Biochemist: The target is ThiS, a sulfur carrier protein from Gammaproteobacteria, and the binder is a 93-residue minibinder.

Target sequence: MSAAEISVLCNGENKRLAAGRTLAEHLPQLTQACDFAVAINAVFVPKSAYAETRLVDGDRIELVIPMQGG

Starting design: NAKAFIRNTLEEIREISPAYVQDVKDLIEYVRFSKLLLRIRARRRRRRERGSREEEERLELMIRKAGERIAEKFAAMPPEIQEKMREIIAALQ

This is the structural model for those sequences.
């Protein structure tokens, strides 16, 4: 088992991410949007917490983009 | 305008208790997130659009947890900071 990777769901899609990194480090891989909100396991994560938030295997990530449909 | 009011109110909070400035900024983000989710829900209901049952359940769960977290973080603030936070929330309308 590779301890170097984790699996998460991002907007319902499975993603393989490097272990031991923060949400701030993962976000560029997860979205190209400039303006978004993020929740982990249904709990909103403010921007100030991105650099201290770590993902674990099995986390559910929701990216909500305000300009959807526009 | 609301941006200037919020900025000035944050400066007042910094003078009273600088330790709460980041918590107030984060709570503003929580409030904006909650409003975004409610707007998404209202749009879907007006258009009679349905995602999967799971997607609808996740949206409702996020709305509920955002409200709970807002209430929790607000309650943890001293009364004087709570008063200023109420003013900020009103300005976000």
């Amino acid at each position: 088992m590779s301890a170097a990777e984790i699996s998460v769901l991002c907007n319902g899609e499975n993603k393989r991410l490097a272990a031991g990194r923060t949400l701030a480090e993962h976000l560029p891989q997860l979205t190209q949007a400039c303006d978004f909100a993020v929740a982990i396991n249904a709990v909103f994560v403010p921007k100030s917490a991105y650099a201290e938030t770590r993902l674990v295997d099995g986390d559910r990530i929701e990216l909500v983009i305000p300009m959807q449909g526009g | 305008n609301a941006k200037a009011f919020i900025r000035n109110t944050l400066e007042e909070i910094r003078e009273i208790s600088p330790a709460y400035v980041q918590d107030v900024k984060d709570l503003i983000e929580y409030v904006r997130f909650s409003k975004l989710l409610l707007r998404i829900r209202a749009r879907r209901r007006r258009r009679r659009e349905r995602g999967s049952r799971e997607e609808e359940e996740r949206l409702e769960l996020m709305i509920r947890k955002a409200g709970e977290r807002i209430a929790e973080k607000f309650a943890a603030m001293p009364p004087e900071i709570q008063e200023k936070m109420r003013e900020i929330i009103a300005a976000l309308q």

Where does the binder sit?

Structural biologist: Its second and third helices cover a largely hydrophobic patch formed by target A37, A42, F44, P46, V64 and P66, bordered by the polar K47, S48, R60 and E62. All structures and binding effects here are computed, not measured. Each trial edits the working design, meaning the best binder so far.

Biochemist: Would you keep the E29Y/F33L variant or drop it?

Structural biologist: Drop it; predicted binding suffers badly. In helix 2, binder E29 lies against target F44, P46 and K47 and hydrogen-bonds to the K47 backbone, while binder F33 meets target A37 and F44. The variant cannot be placed reliably, so its contacts are unknown, and neither edit can be blamed alone.

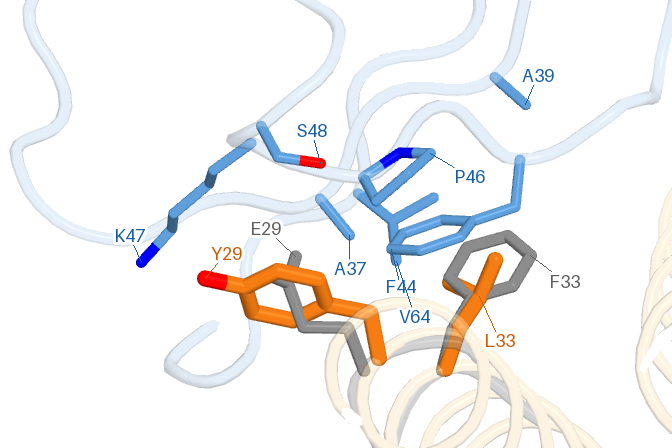
E29Y/F33L laid onto the earlier pose near target A37, F44, P46 and K47, with old side chains gray, new ones orange and target residues blue. Each close-up shows one of several predicted models, with close polar atoms joined by dashes; a bond that most other predictions lack is treated as absent in the text.

Biochemist: Is F33L/R39K likely to hurt the interaction?

Structural biologist: Yes, it is predicted to hurt greatly, and again no dependable binding arrangement emerges. Binder R39 has no lasting target contact to lose, so suspicion falls on F33L. Leucine may be too small to replace the ring against target A37 and F44.

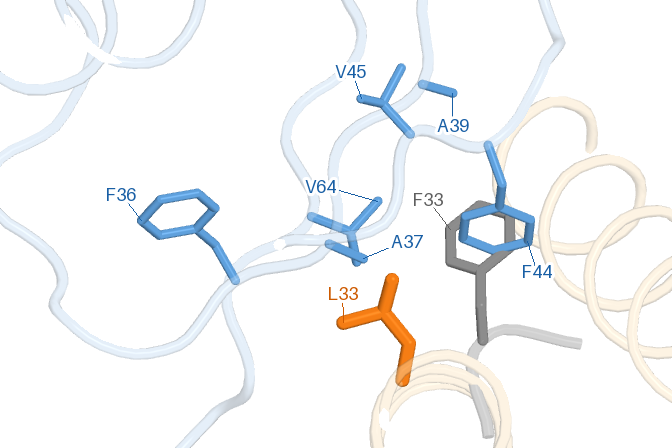
F33L beside target A37, F44 and V64.

Biochemist: Does Q22N/Y30R damage the interface?

Structural biologist: No, modelled binding holds, though without a gain the edits are left behind. Binder N22 loses a faint touch on target S48. Binder R30 still meets target F44 but gives up tyrosine's hydrogen bond to that backbone and its contact with P46. Binder D26 also lets go of target P46 and S48, and binder E29 of P46, so some contacts along this edge appear dispensable.

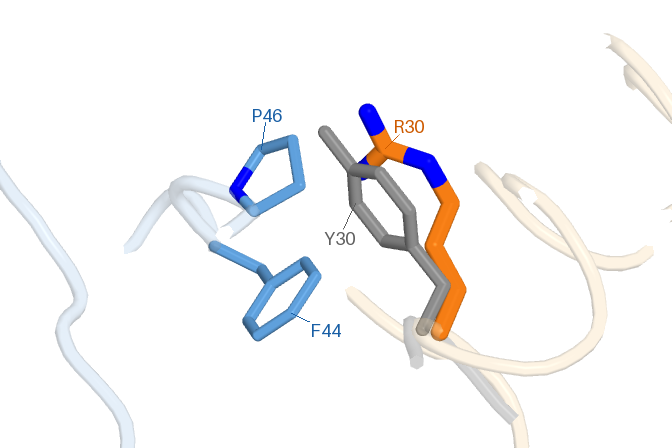
Y30R beside target F44 and P46.

Biochemist: Would you keep L61R?

Structural biologist: Drop it; computed binding falls sharply. Binder L61, in helix 3, rests on target A42. Arginine reaches it too, but binder L37 loses target V64. A long, charged side chain probably fits poorly against alanine's methyl group and disturbs nearby packing.

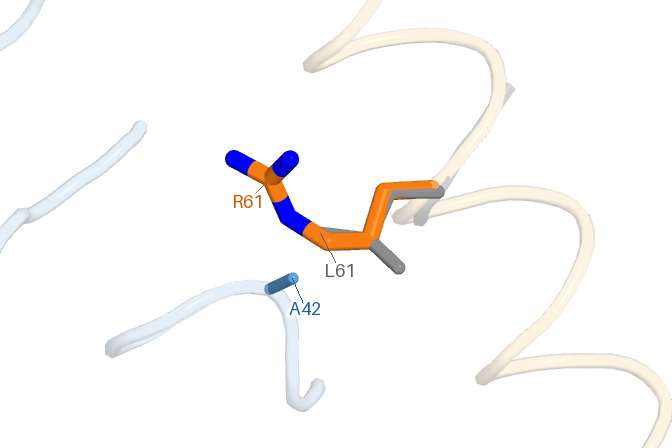
L61R beside target A42.

Biochemist: Is F33Y/L61A likely to weaken binding?

Structural biologist: Yes, the prediction is much worse. Binder Y33 retains target A37 and F44, but binder A61 only grazes A42, and binder L37 again parts from V64. Losing leucine's bulk is a plausible cause, although tyrosine's added hydroxyl could also matter.

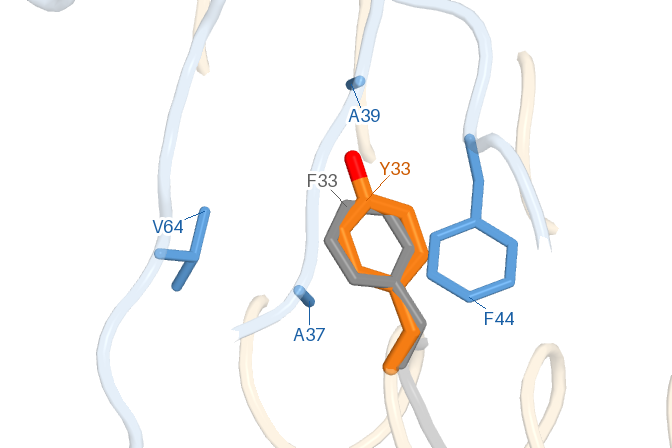
F33Y beside target A37, F44 and V64.

Biochemist: Does L36I/L61R harm the interface?

Structural biologist: Yes, predicted binding suffers heavily. Binder I36 covers target V64 and P66 as leucine does, and binder R61 still meets A42. Binder K65 gains target V43, yet binder L37 loses V64 once more. Since L61R is harmful alone, this says little about isoleucine.

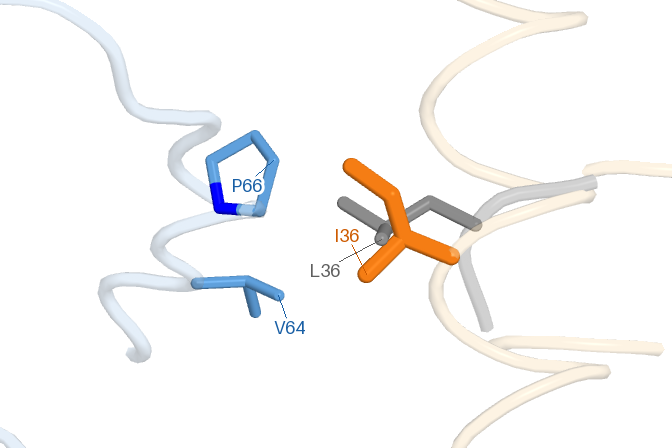
L36I beside target V64 and P66.

Biochemist: Would you keep or drop Y20Q/R69Q?

Structural biologist: Keep it; predicted binding improves, and this becomes the working design. Binder position 20 has no persistent target contact either way. Nor does binder R69, whereas Q69 brushes target V43 and F44, and binder F33 now reaches V64 as well. Neutral glutamine may suit that hydrophobic edge better than arginine, but the two edits' contributions cannot be separated.

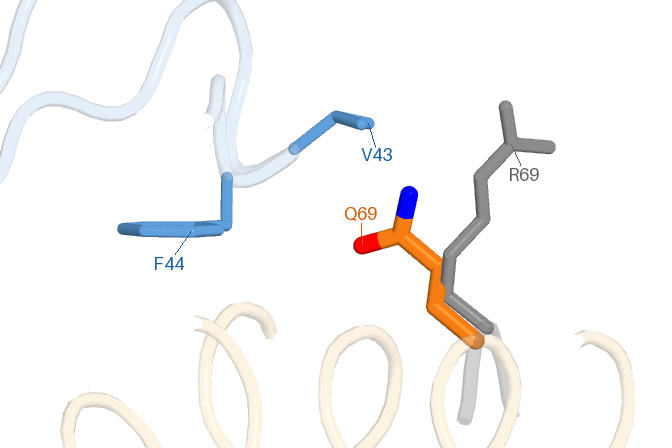
R69Q beside target V43 and F44.

Biochemist: Is R48G/R58T likely to hurt the interaction?

Structural biologist: No, it is expected to stay about the same, so the working design stands. Binder position 48 is in a loop and doesn't engage the target before or after. Binder R58 forms a salt bridge with target E62 but also lies against the positively charged R60; threonine simply touches E62. Losing an attraction and a repulsion together may even out.

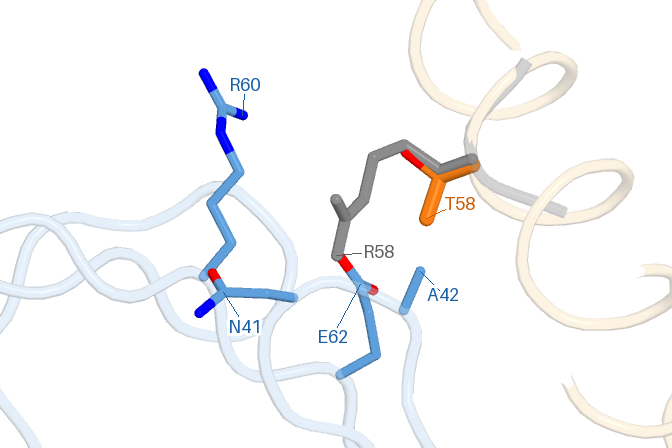
R58T beside target R60 and E62.

Biochemist: Does E29F damage the interface?

Structural biologist: Yes, modelled binding is far weaker. The ring touches target A37 and P46, but glutamate's contacts with F44 and K47 vanish, including the backbone hydrogen bond that a phenylalanine side chain cannot make. Binder Q69 gains packing and a backbone hydrogen bond at target F44, evidently too little to compensate.

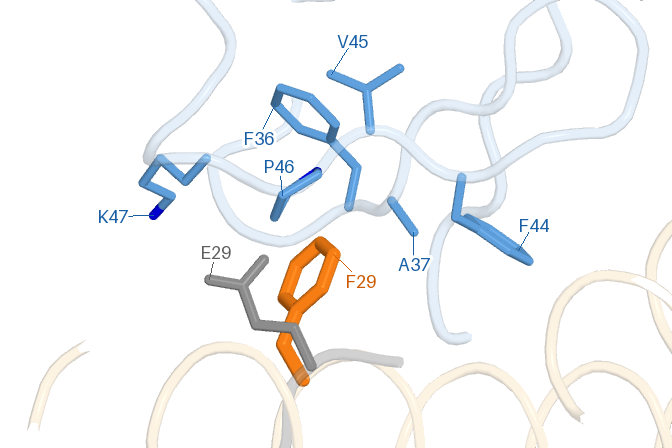
E29F beside target A37, F44, P46 and K47.

Biochemist: Would you keep E29N/E54K?

Structural biologist: Drop it; the predicted loss is large. The shorter binder N29 retains only target F44, losing P46 and K47. Binder E54 pairs with target R60, and lysine abolishes that salt bridge without finding another partner. Either loss could contribute, and binder Q69's new hydrogen bond to the target F44 backbone again brings no rescue.

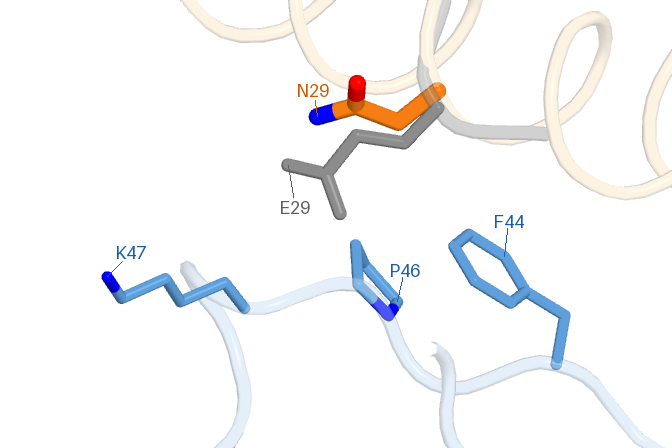
E29N beside target F44, P46 and K47.

Biochemist: Is D26W/R43M likely to hurt binding?

Structural biologist: Yes, severely, according to the prediction. Binder W26 keeps aspartate's contact with target P46 and hydrogen bond to S48, and adds A49, while binder Q22 loses S48. Binder position 43 has no regular partner on the target in either form. These contacts don't explain so large a fall.

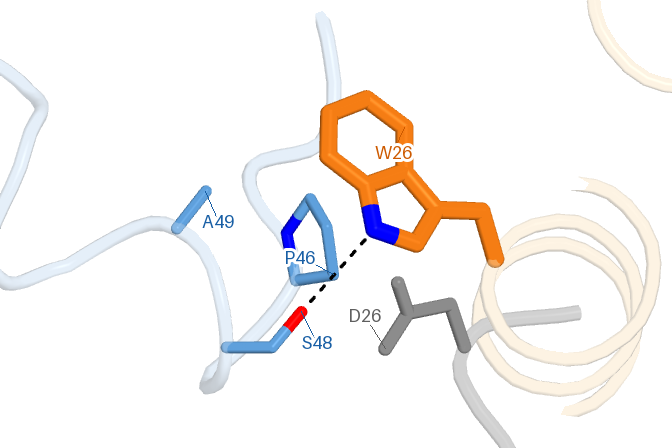
D26W beside target P46, S48 and A49.

Biochemist: Does Y30T damage the interface?

Structural biologist: No, it is predicted to benefit binding, and it joins the working design. Binder Y30 at this stage touches target F44 and P46, while threonine touches only F44. Meanwhile binder E29 gains a salt bridge with target K47, and binder Q69 hydrogen-bonds to the F44 backbone. The smaller side chain may let its neighbors settle more favorably.

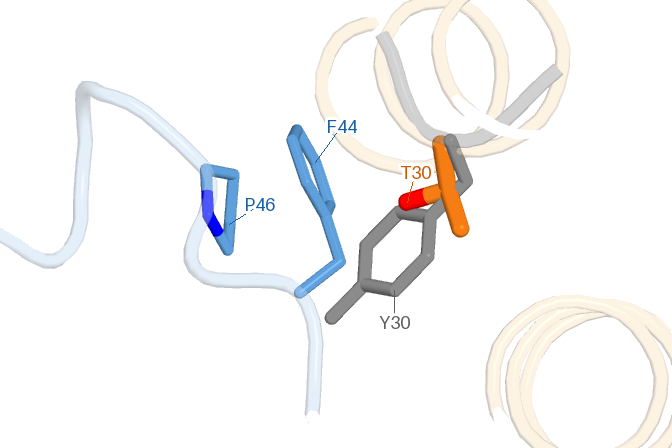
Y30T beside target F44 and P46.

Biochemist: Would you keep or drop E83G?

Structural biologist: Either way; computed binding hardly shifts, so E83 stays. Neither residue at this helix 4 position engages the target. The salt bridge from binder E54 to target R60 disappears, which suggests that it is not essential.

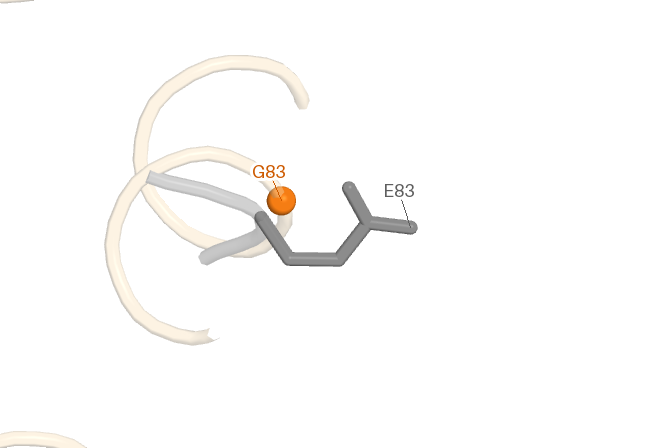
E83G, with no target residue close enough to draw.

Biochemist: Is R58T/E80A likely to hurt the interaction?

Structural biologist: No, the prediction is essentially unchanged, and neither edit carries forward. Binder T58 again replaces arginine's mixed charge interactions with simple packing against target E62. Binder position 80, in helix 4, stays out of the interface.

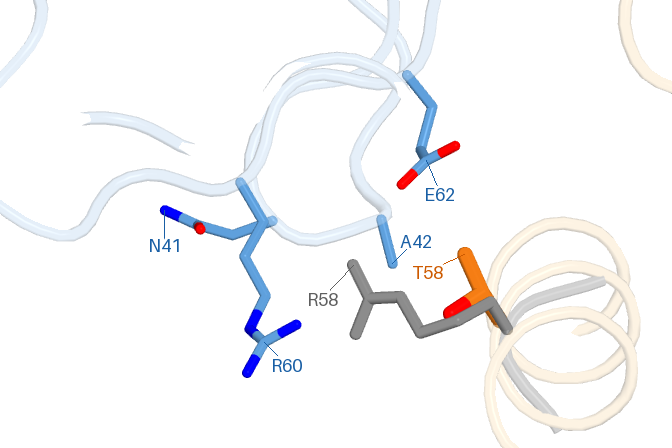
R58T beside target N41, A42, R60 and E62.

Biochemist: Does I40F/R58M harm the interface?

Structural biologist: No, predicted binding holds, and the working design stays as it is. Binder F40 sits against target V64, which isoleucine only skims. Binder M58 lies along target A42, R60 and E62 without arginine's charge, while binder E29 loses its salt bridge to K47. Extra packing may offset the lost charge pairs.

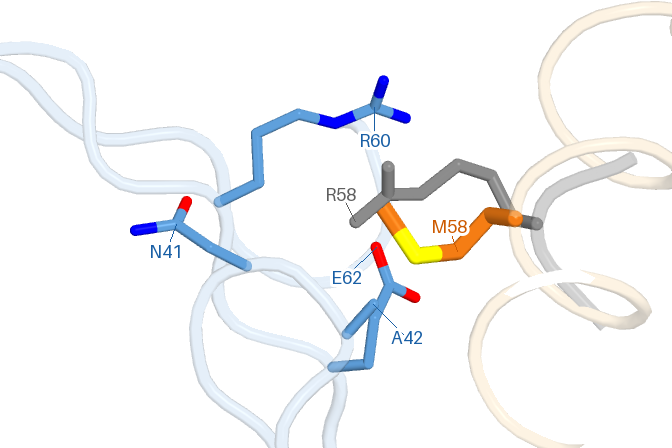
R58M beside target A42, R60 and E62.

Biochemist: Would you keep N8R?

Structural biologist: Either way; modelled binding stays level, so the edit is not adopted. Binder position 8 is in helix 1, where neither asparagine nor arginine makes sustained contact with the target.

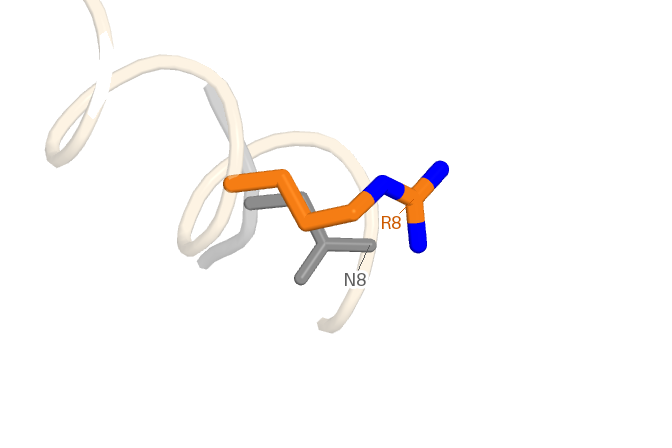
N8R, with no target residue close enough to draw.

Biochemist: Which design is best overall?

Structural biologist: The one carrying Y20Q/Y30T/R69Q. It is predicted to bind better than the starting design, with a confidently modelled interface.

Final design: NAKAFIRNTLEEIREISPAQVQDVKDLIETVRFSKLLLRIRARRRRRRERGSREEEERLELMIRKAGEQIAEKFAAMPPEIQEKMREIIAALQ

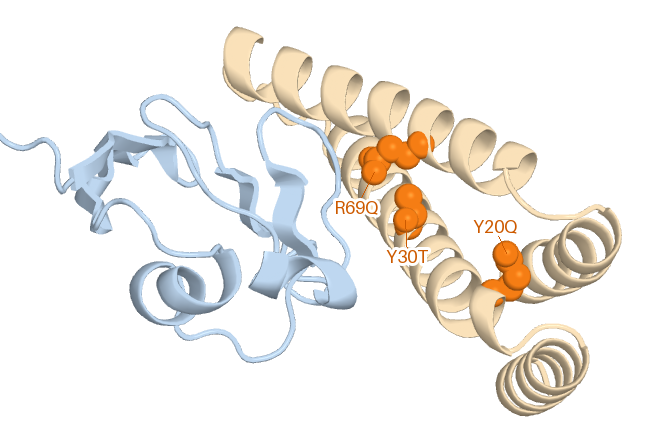
The whole final complex, with the target pale blue, the binder pale orange and the side chains changed by Y20Q/Y30T/R69Q as orange spheres.

Biochemist: What does this target want from a binder?

Structural biologist: The predictions favor a hydrophobic center, with binder F33 over target A37, F44 and V64, binder L36 and L37 on V64, and binder L61 and M62 on A42. Beside it they favor glutamate at binder position 29, which reaches both the backbone and the charge of target K47, and a compact threonine at 30. Binder Q69 adds a hydrogen bond to the target F44 backbone, though its benefit is seen only together with Y20Q. Binder position 58 is more forgiving, accepting arginine, threonine or methionine.

The clearest things to avoid in the binder are phenylalanine at 29 and arginine at 61. Tyrosine or asparagine at 29, leucine at 33, alanine at 61 and tryptophan at 26 are also suspect, but only on evidence from paired edits. Overall, the predictions favor preserving the hydrophobic center and the glutamate beside it while adjusting the side chains around target F44.